Interviewer: The binder covers a mostly helical face of the SIRV coat protein. These are the sequences, with the nanobody numbered sequentially.

Target: MQTNVPKFTAVAEQVSAVLSQYGITGPNRAIYQGFGLKVARALNRLGGGPALVNMINGLKAYYISAFNANPTVLDAVTDIITGSPTGYVSGGSGHHHHHH

Starting nanobody: QVQLVETGGGLVQAGGSLRLSCAASGRTSSIKFMAWFRQAPGTEREFVALISKNGGAGYADSVKGRFVISRDNDKNMAYLQMNSLKSEDTAIYYCGAIPDPSMDADDLMDQIDYWGQGTQVTVSS

Folding the sequences together gives this model.
């Protein structure tokens, strides 16, 4: 059940790789590092599924509205940490497509 | 210190539209974000949409392109325009307010200091 949950010590390196790929520099990097840690904690807490996807959607909405964060970068950070596209569905699922 | 009251819920046919309203009263000048969450029977409350005082908005993937959140700061109102409604949109819709957001919170729902009573939306097929 926990095979794709990343260790917290690796989260900063994973996020940094995404940020370098998208050319994110300076203080904006800290915004995305903070987001990535919250995604990792949510993944550890919930393991997967529609509840996790919905929590991550709330975090993305918050970072977009509060910090004008780039949604494409938020999606890429989510994907590298969860090991899945942002639209995956939980085990036991009653719903599909975008992970919310 | 803040009270929220939702209105505009009801029964609507699939494909139809509804507009929800959330009226805030009390110490409303401190509210930086307003949000809509929803809860269907047998599920946990889930995020739908968020709007900042400056109009920046974000949505759950399941409602993007169909729902629009807006806000009138002078009237202390938030609105949720719901179009192309589906049976899976059936839920109690809750308005929430965030006066002092925190970078340390892991879950947006935990940052909601004030909740309304909810308004029922039922989408018939």
């Amino acid at each position: 059940m926990q095979t794709n949950v990343p260790k917290f010590t690796a989260v900063a390196e994973q996020v940094s790789a995404v940020l370098s790929q998208y050319g994110i520099t300076g203080p904006n990097r800290a915004i995305y590092q903070g987001f990535g840690l919250k995604v990792a904690r949510a993944l550890n807490r919930l393991g997967g599924g529609p509840a996790l996807v919905n929590m991550i959607n709330g975090l993305k909405a918050y970072y977009i509205s509060a910090f004008n964060a780039n949604p494409t970068v938020l999606d890429a950070v989510t994907d590298i940490i969860t090991g899945s596209p942002t639209g995956y569905v939980s085990g036991g699922s009653g719903h599909h497509h975008h992970h919310h | 210190q803040v009270q929220l009251v939702e209105t505009g819920g009801g029964l609507v046919q699939a494909g139809g539209s509804l507009r929800l309203s959330c009226a805030a009263s009390g110490r409303t000048s401190s509210i930086k974000f307003m949000a809509w969450f929803r809860q269907a029977p047998g599920t946990e409350r889930e995020f739908v949409a968020l709007i900042s005082k400056n109009g920046g908005a974000g949505y759950a993937d399941s409602v993007k392109g169909r729902f629009v959140i807006s806000r009138d700061n002078d009237k202390n109102m938030a609105y949720l325009q719901m179009n192309s409604l589906k049976s899976e949109d059936t839920a109690i819709y809750y308005c929430g307010a965030i006066p002092d957001p925190s970078m340390d919170a892991d879950d947006l729902m935990d940052q909601i200091d004030y909740w309304g009573q909810g308004t029922q939306v039922t989408v018939s097929s």

What is that surface like?

Designer: The target's basic K38 and R41 lie beside a largely nonpolar stretch including M55, G58, A61, Y62, A66 and F67. All structures and binding effects here are computed estimates that experiments would have to confirm.

Interviewer: Take L50->M + A105->Q. The binder's L50 rests on the target's A61 and Y62, and A105's backbone hydrogen-bonds to the target's K38.

Designer: Predicted binding is essentially unchanged. Methionine offers similar nonpolar contact, and the backbone bond survives the new side chain. The starting design remains the incumbent.

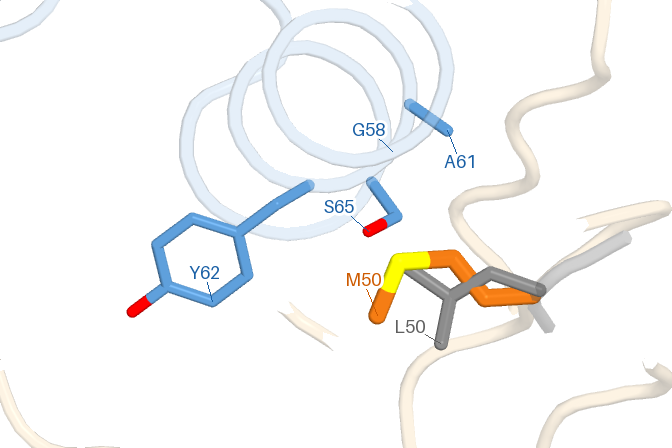
L50->M near target A61 and Y62, with old side chains gray, new ones orange and target residues blue. Each close-up shows one of several predicted models, with close polar atoms joined by dashes; the discussion ignores those that don't recur across predictions.

Interviewer: What about A105->Y + D107->N, where D107 lies against the target's M55?

Designer: This variant is computed to be neutral and is set aside. Both contacts persist, and the binder's R45 adds a backbone bond to target N54. Position 107 apparently needs no charge.

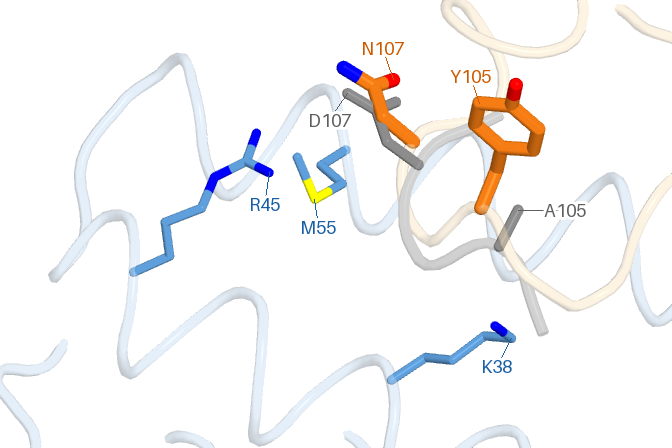
A105->Y + D107->N with target K38, R45 and M55.

Interviewer: And L50->E + G56->R? G56, in CDR2, only grazes the target's S65.

Designer: They are predicted to weaken binding greatly, and no reliable pose emerges. Burying glutamate against A61 and Y62 could be costly, though arginine may contribute.

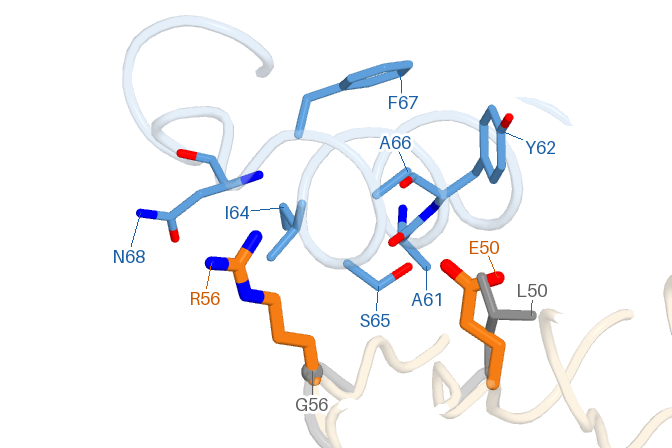
L50->E + G56->R laid onto the earlier pose, near target A61, Y62 and S65.

Interviewer: How does G56->K + D100->R fare? D100, in CDR3, has no lasting target contact.

Designer: The pair is predicted to boost binding greatly and becomes the incumbent. K56 reaches the target's S65 and N68, bonding to S65 through its backbone, while R100 still makes no steady contact. Lysine's reach may help, but the changes aren't tested separately.

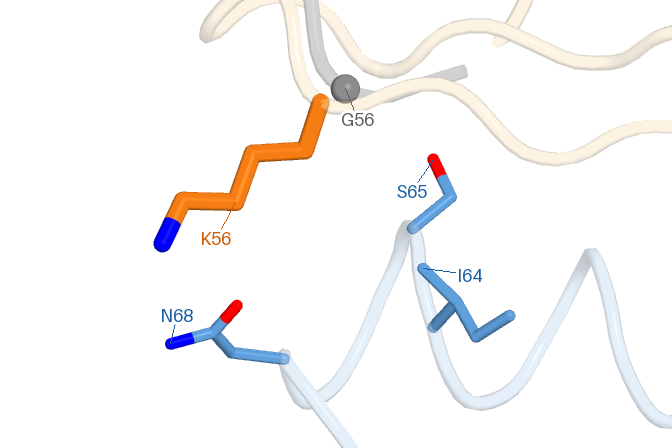
G56->K beside target I64, S65 and N68.

Interviewer: Consider F33->Q + I51->L. F33, in CDR1, covers target Y62, S65 and A66, and I51 brushes S65.

Designer: That is computed to be unfavorable. Q33 hydrogen-bonds to S65 but leaves Y62, L51 has no stable contact, and K56 loses its S65 bond. A polar group may be a poor substitute for nonpolar cover on Y62.

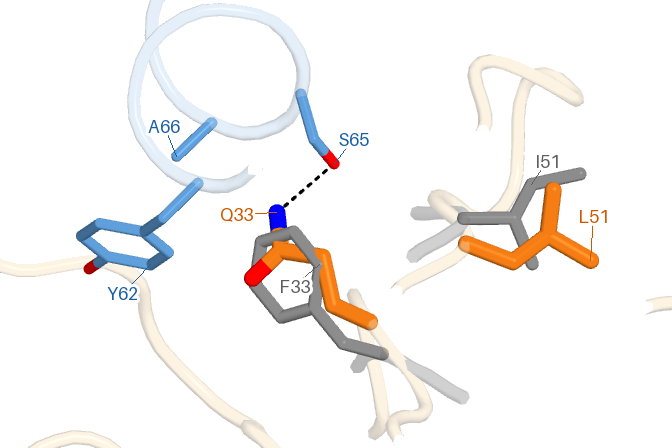
F33->Q + I51->L with target Y62, S65 and A66.

Interviewer: What of S52->N + D107->L? S52's backbone bonds to target S65, and D107 touches M55.

Designer: The variant is predicted to diminish binding. N52 adds a bond to S65's backbone and L107 keeps M55, but the binder's D106 loses its salt bridge to target K38, which may be part of the cost.

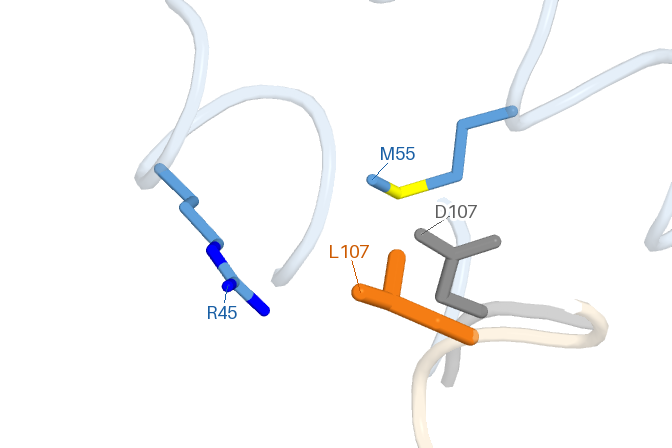
D107->L near target R45 and M55.

Interviewer: Now P101->Y + L108->I. Both old residues touch target Y62, and L108 also covers target G58.

Designer: These changes are predicted to strengthen binding and are carried forward. Y101 bonds to Y62 through its backbone, I108 keeps leucine's contacts, and the binder's M103 also meets Y62. Replacing proline frees a backbone NH and may let the loop settle better, although isoleucine could matter too.

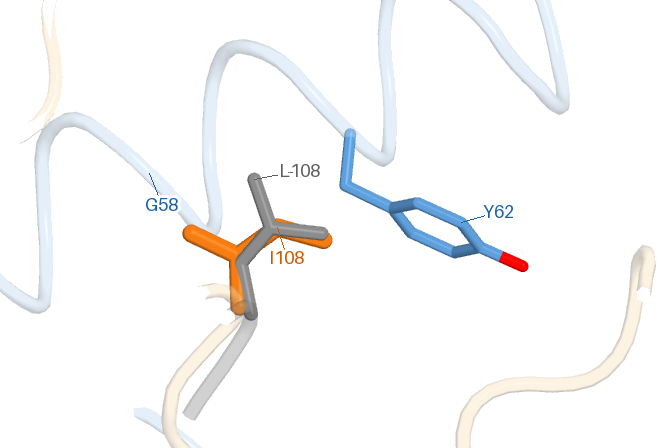
L108->I against target G58 and Y62.

Interviewer: And F33->I + Q111->Y? F33 still spans Y62, S65 and A66, while Q111 has no regular target partner.

Designer: The combination is computed to be favorable, giving a new incumbent. I33, Y111 and the binder's I98 all press on Y62, and Y101 reaches target F67. Enclosing Y62's ring plausibly outweighs the contacts CDR2 loses with S65.

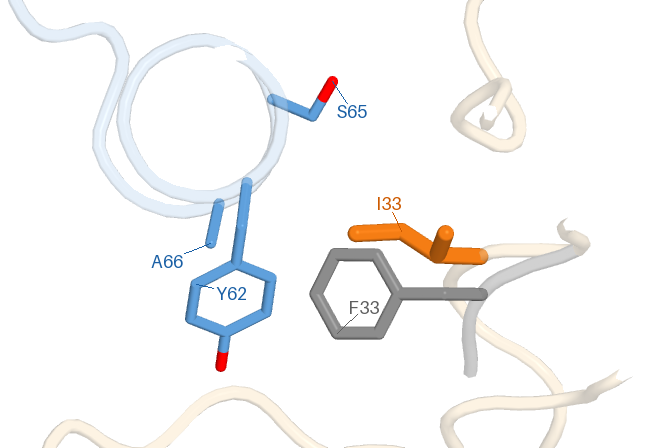
F33->I with target Y62, S65 and A66.

Interviewer: How about Y101->N + S102->P? Y101 now lies on target A66 and F67, and S102's backbone bonds to Y62.

Designer: Computed binding hardly moves, so the incumbent stays. N101 loses steady contact, P102 only skims Y62, and M103 loses its hold on target K38, Y63 and F67. New contacts from the binder's K32, I33 and S52 to A66 and S65 may compensate.

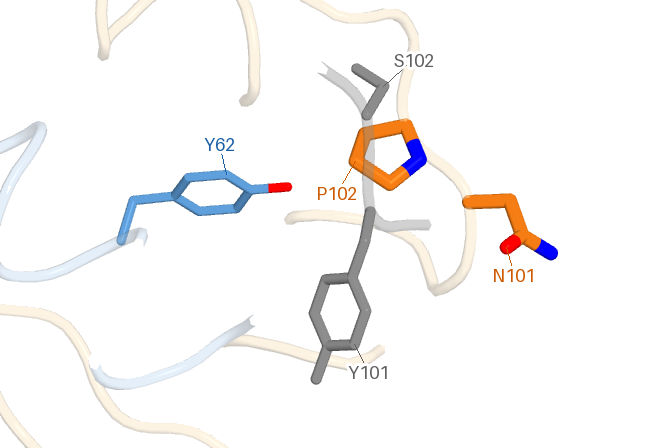
Y101->N + S102->P near target Y62, with the old binder laid onto the new pose.

Interviewer: Y101->F + Y111->F removes hydroxyls from the rings on A66 and F67 and on Y62. What follows?

Designer: It is predicted to weaken binding sharply. Both rings keep their partners, the binder's I108 loses target M55, and A105 and D106 gain bonds to K38. A hydroxyl may matter, but the contacts don't explain so large an effect.

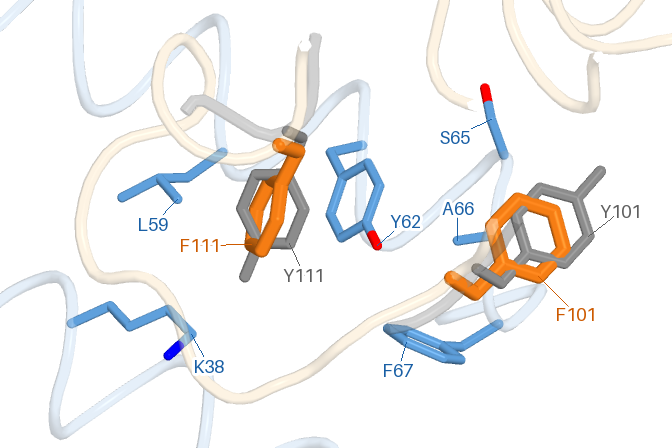
Y101->F + Y111->F with target Y62, A66 and F67.

Interviewer: Take Y101->V + M103->T. Besides Y101's hold on A66 and F67, M103 touches target Y63 and F67 and bonds to K38 through its backbone.

Designer: No real change in binding is predicted, and the variant isn't kept. V101 retains A66, while T103 retains F67 and the K38 bond. Smaller residues seem tolerable, perhaps helped by I33 picking up A66.

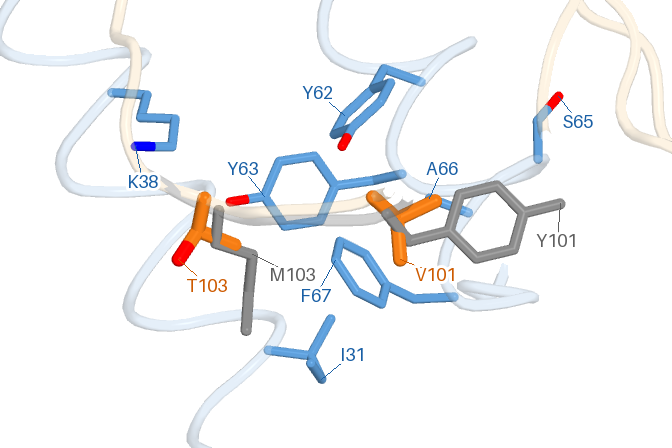
Y101->V + M103->T with target K38, Y63, A66 and F67.

Interviewer: What about L50->T + S52->T? L50 sits on A61 and Y62, and S52 now just brushes S65.

Designer: This is computed to be highly unfavorable. T52 settles against S65, but T50 leaves Y62 and scarcely reaches A61, while Y101 loses F67 and I108 loses M55. Threonine is probably too short and polar to replace leucine.

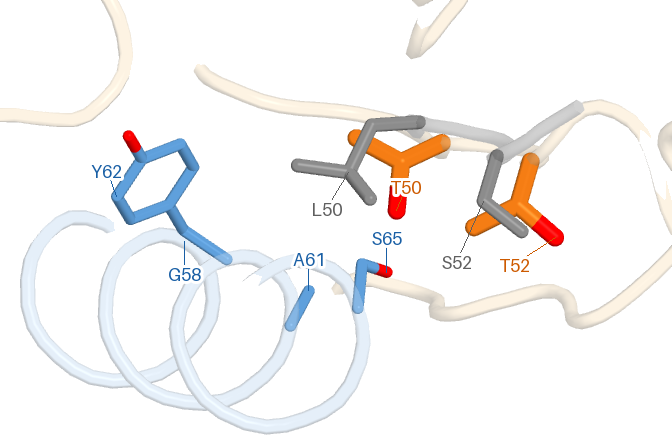
L50->T + S52->T with target A61, Y62 and S65.

Interviewer: And G58->P + D106->E? The binder's G58 grazes target A61, and D106 forms a salt bridge with target R41.

Designer: Together they are predicted to diminish binding severely. E106 keeps the bridge and P58 meets target A61 and I64, but the binder's D61 loses target N57 and I108 loses M55. Proline may distort the backbone, though the longer acid could also shift CDR3.

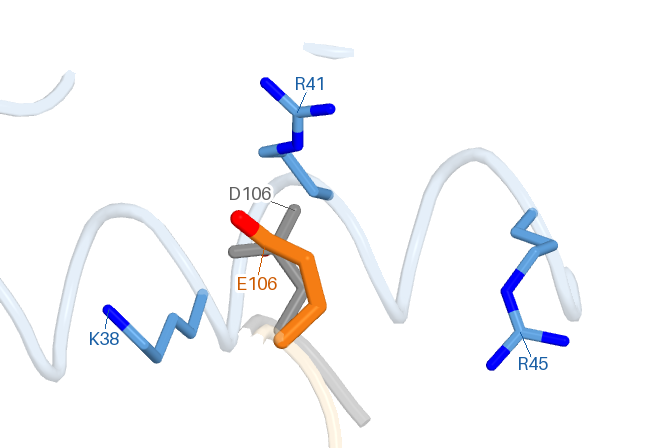
D106->E among target K38, R41 and R45.

Interviewer: Consider Y101->F + S102->N, at the ring on A66 and F67 and the backbone bond to Y62.

Designer: The effect is computed to be negligible, leaving the incumbent in place. All those contacts remain. Since F101 is tolerated here, the earlier loss with two phenylalanines more likely reflects Y111's hydroxyl.

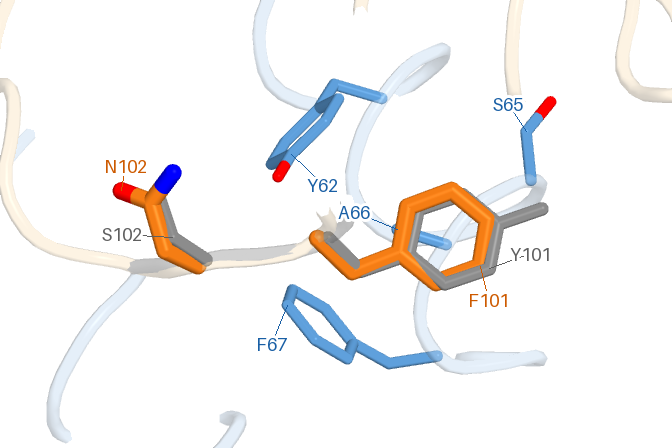
Y101->F + S102->N with target Y62, A66 and F67.

Interviewer: How does G58->L + Y101->Q do, replacing the glycine near A61 and the ring on A66 and F67?

Designer: It is predicted to weaken binding greatly. The nanobody adopts a different pose, with L58 on target K60 and Q101 lacking steady contact. Position 101 accepts several substitutions elsewhere, so I suspect crowding at binder position 58.

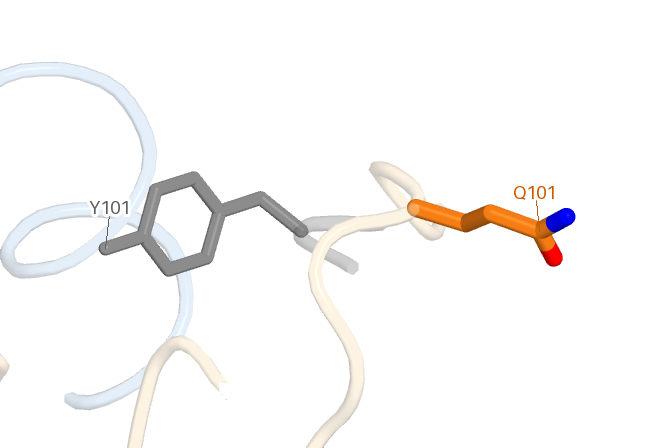
Y101->Q, with the old binder laid onto the new pose and no target residue close enough to draw.

Interviewer: What of L50->F + Y59->S? L50 covers A61 and Y62, and the binder's Y59 lightly touches target N57.

Designer: That pair is computed to be very unfavorable, with no dependable pose. Phenylalanine may be too bulky where leucine and methionine fit, or losing tyrosine may unsettle the nanobody.

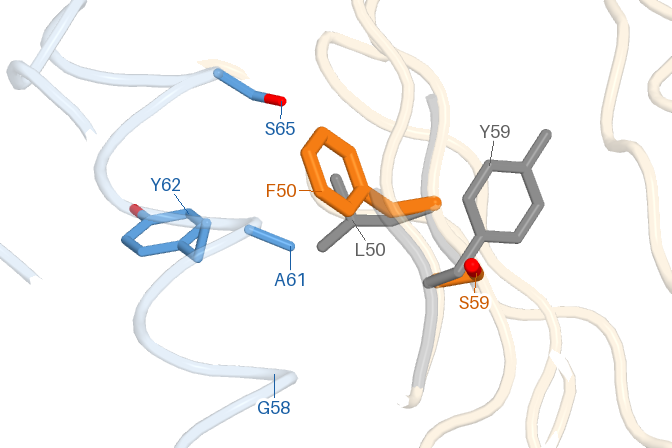
L50->F + Y59->S laid onto the earlier pose, near target G58, A61 and Y62.

Interviewer: And S52->E + M103->K, with S52 near S65 and M103 contacting K38, Y63 and F67?

Designer: They are predicted to diminish binding steeply. E52 rests on S65, and K103 keeps F67 and the K38 bond but loses Y63. The tolerated T103 also loses Y63, so charge is the likelier problem, from either lysine near K38 or the new glutamate.

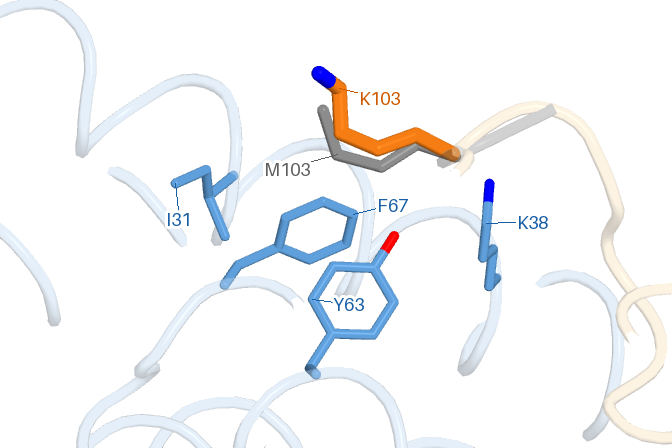
M103->K with target I31, K38, Y63 and F67.

Interviewer: Which design comes out best?

Designer: The one carrying F33->I + G56->K + D100->R + P101->Y + L108->I + Q111->Y. It is predicted to strengthen binding greatly over the start, with a confidently modelled interface.

Its sequence is: QVQLVETGGGLVQAGGSLRLSCAASGRTSSIKIMAWFRQAPGTEREFVALISKNGKAGYADSVKGRFVISRDNDKNMAYLQMNSLKSEDTAIYYCGAIPRYSMDADDIMDYIDYWGQGTQVTVSS

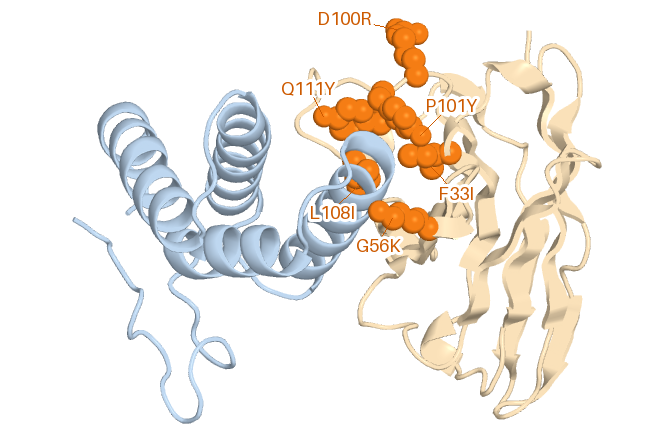
The final complex, with the target pale blue, the binder pale orange and changed side chains as orange spheres.

Interviewer: So what does this target want from a binder?

Designer: The predictions favor surrounding the target's Y62 with nonpolar side chains: the binder's I33, L50, I98, I108 and Y111, the last probably needing its hydroxyl. Position 50 suits leucine or methionine. At the edges, the binder's K56 hydrogen-bonds to target N68, D106 pairs with R41, and framework F47 and D61 hold the patch around N54 and N57. Binder positions 101 to 103, partly attached through backbone bonds, are more forgiving.

Because changes come in pairs, the cautions are inferences. The predictions argue against charged, short polar or aromatic residues at binder position 50, glutamine at 33, lysine at 103, larger residues at 52, and proline or leucine in place of the binder's G58.